The target is a DUF4404 family protein from Candidatus Methylospira mobilis.

Target sequence: MMEKIMSKSEISRALDALRQEIDQIENSAHDDKQRLLALLDTIEDSQEERTEAEAPHALLSEVSEALTEFEVKHPSITGILNDILVILGNSGI

Starting nanobody, numbered sequentially along the chain: QVQLQESGGGLVQAGGSLRLSCAASGHTSSLRATGWFRQAPGKEREFVGAITSSGRVTSYADSVKDRFTISRDNAKNTVYLEMNNLKPEDTAVYYCAARKRVFLDLYDEDGYDYWGQGTQVTVSS

All structures and binding outcomes here are computed predictions, with no affinity measurements behind them.

The first mutant changes Arg32 to Ile in the nanobody's CDR1, where the arginine rests against target Thr42. Predicted affinity falls sharply, and the starting design remains the reference. The complex cannot be modelled reliably, but a short, uncharged side chain may suit this acidic target less well.

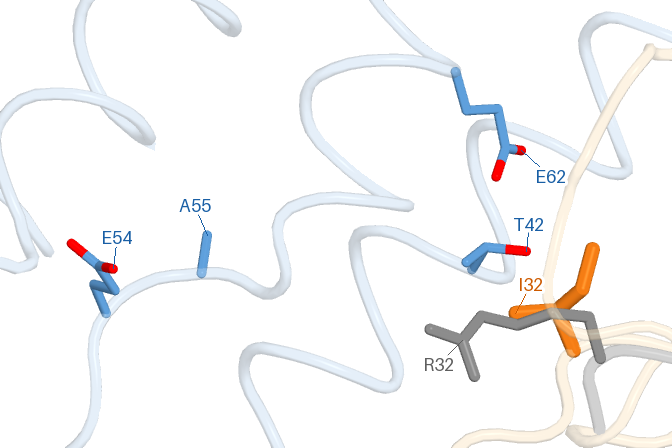
Arg32 to Ile, with the old side chain gray, the new one orange, and target Thr42, Glu54, Ala55 and Glu62 blue. Each close-up shows one of several predicted models, with close polar atoms joined by dashes; the text follows the consensus of the predictions, so the two can differ.

In CDR2, Ser54 to Tyr replaces a residue that hydrogen-bonds to target Asp41 and touches Asp45. Computed binding goes down steeply. No dependable structure emerges; a bulky ring probably cannot put its hydroxyl where serine's sits, close against the helix.

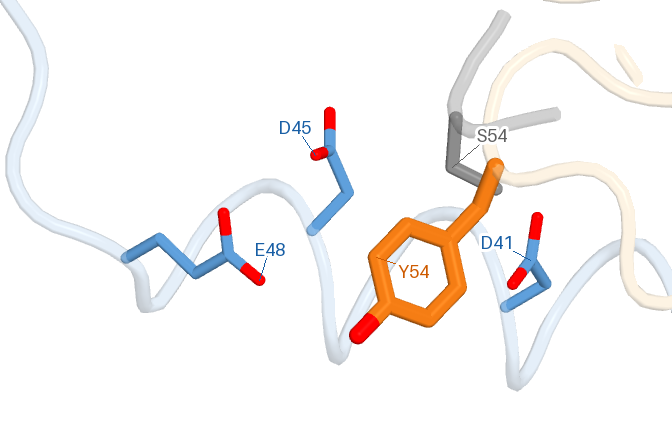
Ser54 to Tyr beside target Asp41, Asp45 and Glu48.

Phe103 to Leu alters a CDR3 residue nestled among target Arg35, Leu36, Leu39, Glu62, Glu65, Ala66 and Phe70, with a backbone hydrogen bond to Glu62. The modelled interaction gets much weaker. Leucine's placement is uncertain, but it is likely too small to fill this space between helices.

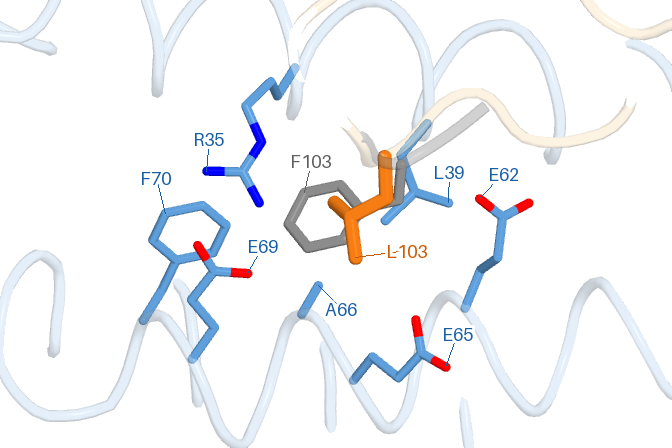
Phe103 to Leu among target residues including Arg35, Leu39, Ala66 and Phe70.

The next mutant pairs Arg101 to Pro with Leu106 to Phe in CDR3. Arg101 lies against target Glu62 and forms a salt bridge with Glu65, while Leu106 has no consistent contact. The pair is predicted to weaken binding and yields no trustworthy pose. Lost charge, a constrained backbone or the added ring could each be responsible.

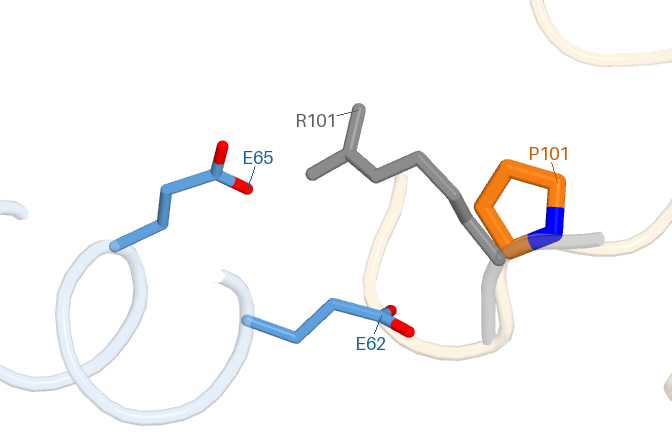
Arg101 to Pro near target Glu62 and Glu65.

Ser54 to Thr comes with Phe103 to Tyr, altering both a hydrogen-bond partner of target Asp41 and the ring beside target Leu39 and Phe70. Predicted affinity falls a long way, leaving the new contacts unclear. The extra methyl may crowd the helix, or the new hydroxyl may be buried without a partner.

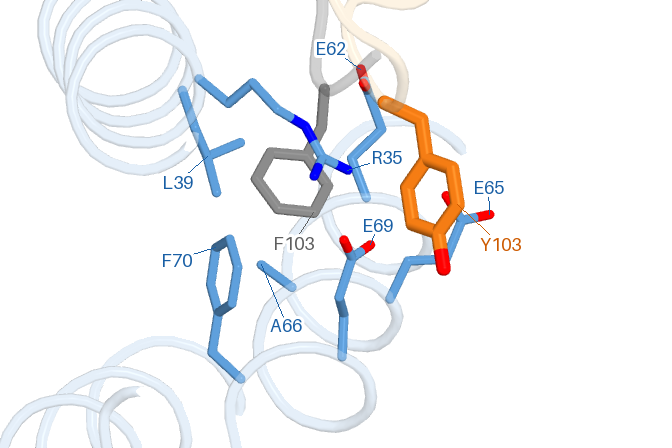
Phe103 to Tyr, overlaid on the reference pose, with target residues including Leu39, Glu69 and Phe70.

Leu104 to Val and Tyr107 to Arg are made together in CDR3. The leucine only grazes target Arg35, and the tyrosine hydrogen-bonds to target Asp31. Computed binding goes down greatly. Arginine might seem a natural partner for aspartate, and without a reliable structure the contacts do not explain the loss.

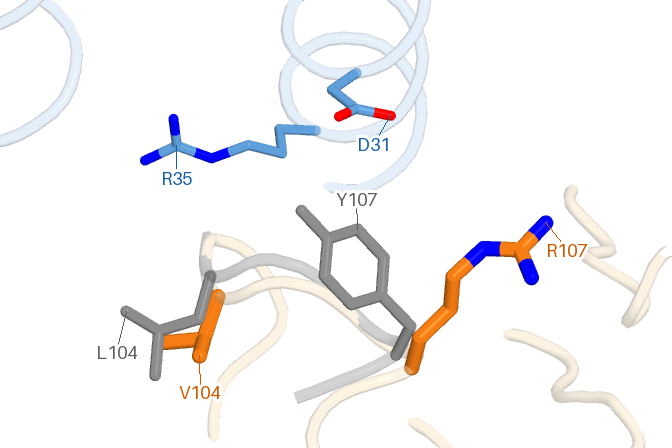
Tyr107 to Arg and Leu104 to Val near target Asp31 and Arg35.

On its own, Tyr107 to Asn swaps that same partner of target Asp31 for a smaller polar residue. The modelled interaction gets weaker. The geometry is unresolved, though asparagine may be too short to reach the aspartate.

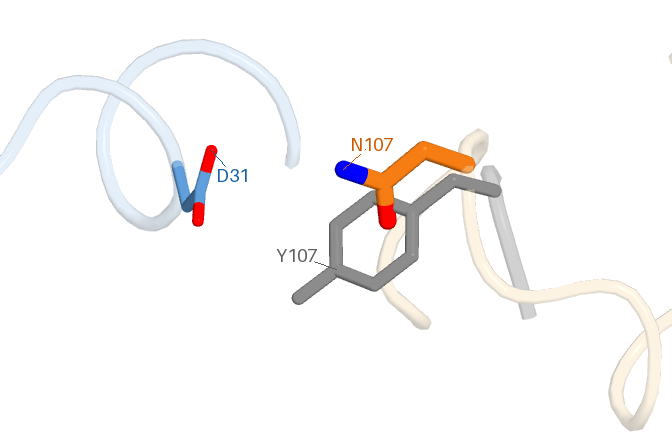
Tyr107 to Asn beside target Asp31.

Another mutant combines Tyr107 to Asn with Thr52 to Tyr in CDR2, where the threonine touches target Ala38 and hydrogen-bonds to Asp41. Predicted affinity falls, and no binding mode is well defined. Since the asparagine alone also loses ground, the effect of Tyr52 is unclear.

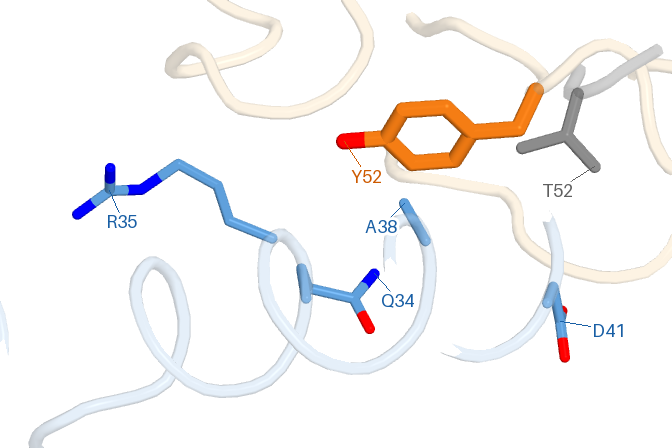
Thr52 to Tyr with target Gln34, Arg35, Ala38 and Asp41.

Still on the starting design, Phe103 to Trp enlarges the ring lying between target Leu36 and Leu39 on one side and Ala66 and Phe70 on the other. Predicted affinity rises, and this mutant becomes the reference. Tryptophan keeps those hydrophobic contacts and the backbone hydrogen bond to target Glu62. It adds a backbone hydrogen bond to Arg35, and both touches and hydrogen-bonds to Glu69. The indole probably fills the space more fully while offering an NH to an acidic neighbour.

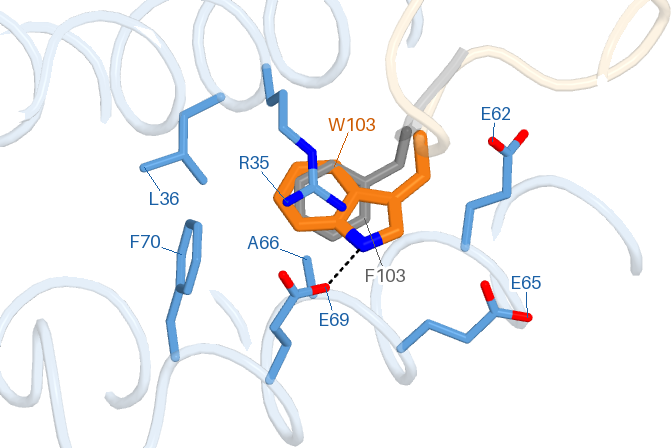
Phe103 to Trp among target residues including Arg35, Leu36, Glu69 and Phe70.

Arg32 to His is then paired with Thr58 to His in CDR2. The arginine contacts target Thr42, whereas the threonine hardly reaches target Gln34. Together they are predicted to weaken binding severely, and the complex is poorly defined. Losing the long, charged arginine would fit the earlier isoleucine result, although His58 may contribute.

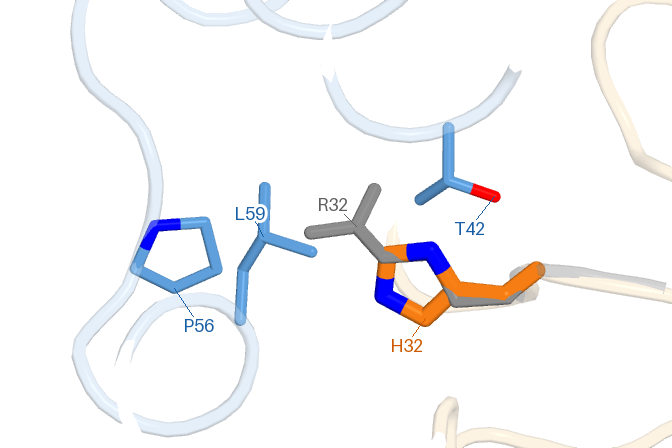
Arg32 to His, overlaid on the reference pose, with target Thr42, Pro56 and Leu59.

Val102 to Ile adds one carbon to a CDR3 residue that sits against target Ala38, Leu39 and Thr42 and makes a backbone hydrogen bond to Glu62. Computed binding goes up, so Ile102 joins Trp103 in the reference. Its partners are unchanged, which suggests that it fills the same patch more snugly while keeping valine's branching next to the backbone.

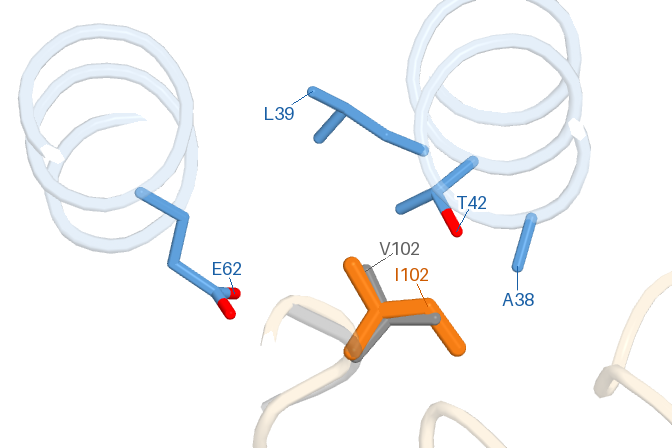
Val102 to Ile with target Ala38, Leu39, Thr42 and Glu62.

Further along CDR3, Asp105 to Leu accompanies Tyr107 to Lys. The aspartate forms a salt bridge with target Arg35, and in this reference the tyrosine only brushes target Asp31. The modelled interaction gets stronger, and both substitutions are carried forward. Leu105 lies against Asp31 and Arg35, and Lys107 forms a salt bridge with Asp31. These gains apparently outweigh the loss of the old salt bridge and of a contact that Trp103 makes with target Glu65 in the preceding reference. Neither substitution can be credited alone.

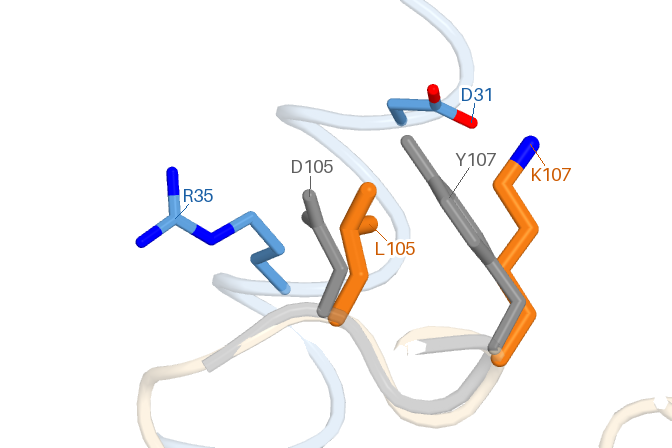
Asp105 to Leu and Tyr107 to Lys beside target Asp31 and Arg35.

Arg101 to Gly removes a side chain that now forms salt bridges with both target Glu62 and Glu65. Predicted affinity falls, so the arginine stays. Glycine scarcely meets Glu62, while the nanobody's Arg32 picks up a salt bridge to it and a contact with target Leu59. That seems too little to make up for the missing charge and a more flexible loop.

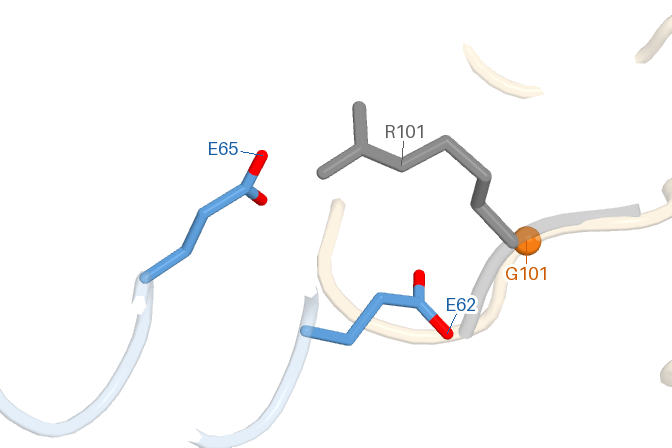
Arg101 to Gly near target Glu62 and Glu65.

Back in CDR2, Arg56 to Leu replaces the salt-bridge partner of target Asp41 and Glu48. Computed binding goes down drastically. No credible pose results, plausibly because leucine offers nothing to pair with these carboxylates.

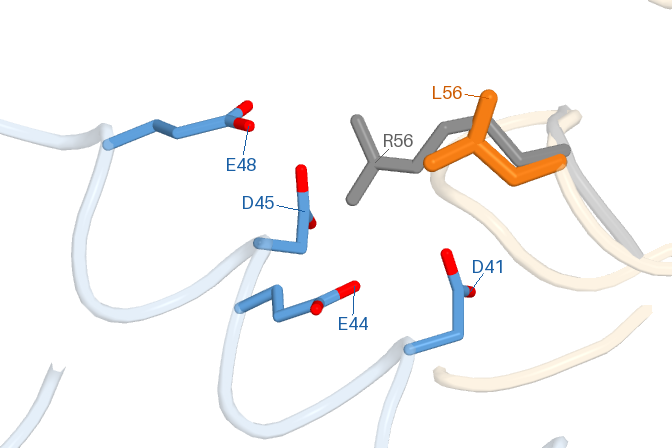
Arg56 to Leu, overlaid on the reference pose, with target Asp41, Glu44, Asp45 and Glu48.

Ile102 to Met puts a longer, unbranched chain at the position touching target Ala38, Leu39 and Thr42. The modelled interaction gets far weaker. Methionine's contacts cannot be assigned, but the result suggests that shape matters here as well as hydrophobicity.

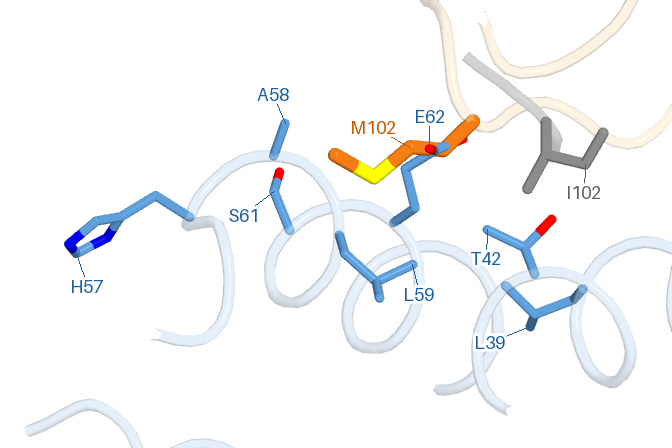
Ile102 to Met, overlaid on the reference pose, with target residues including Leu39, Thr42, Leu59 and Glu62.

Lys100 to Arg and Ile102 to Leu change a CDR3 residue in marginal contact with target Glu62 and the one covering target Ala38, Leu39 and Thr42. Predicted affinity falls heavily, with no reliable complex to inspect. Moving the branch point at position 102 away from the backbone may spoil the fit, in line with the methionine result, but Arg100 could share the blame.

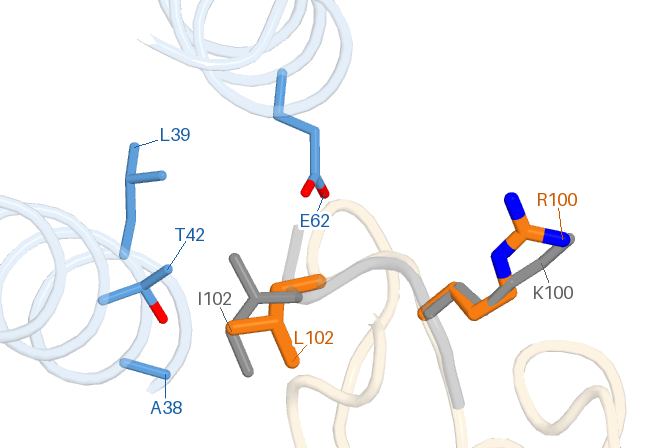
Ile102 to Leu and Lys100 to Arg, overlaid on the reference pose, with target Ala38, Leu39, Thr42 and Glu62.

The best design overall carries Val102 to Ile, Phe103 to Trp, Asp105 to Leu and Tyr107 to Lys. Its predicted binding is far stronger than that of the starting nanobody, and its interface is modelled with moderate confidence.

Final sequence: QVQLQESGGGLVQAGGSLRLSCAASGHTSSLRATGWFRQAPGKEREFVGAITSSGRVTSYADSVKDRFTISRDNAKNTVYLEMNNLKPEDTAVYYCAARKRIWLLLKDEDGYDYWGQGTQVTVSS

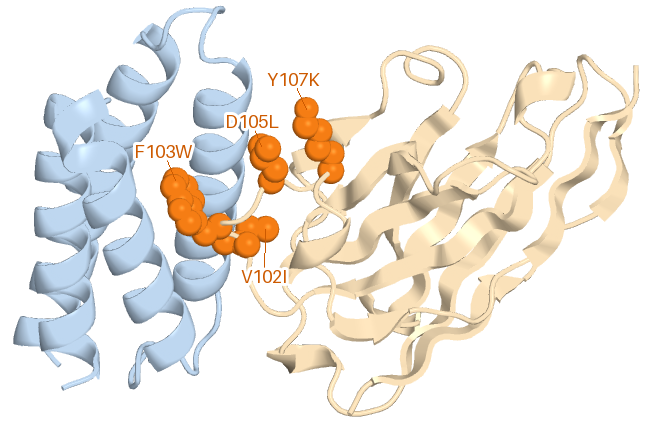
The final complex, with the target pale blue, the nanobody pale orange and the substituted side chains as orange spheres.

Against this target, the predictions favor a hydrophobic CDR3 centre flanked by positive charges. Nanobody position 103 does best with a large aromatic residue, tryptophan, that fits between the helices and hydrogen-bonds to target Glu69. Position 102 prefers a hydrophobic side chain branched next to the backbone, with isoleucine ahead of valine. Around them, Arg101 pairs with target Glu62 and Glu65, Arg56 pairs with target Asp41 and Glu48, and Arg32 rests on target Thr42. Leu105 and Lys107 are favored as a pair beside target Asp31 and Arg35, while the small hydroxyl residues Thr52 and Ser54 hydrogen-bond to target Asp41.

The predictions argue against removing those arginines, putting a bulky ring at position 54, shrinking position 103, placing methionine at 102, or using a short neutral residue such as asparagine at 107.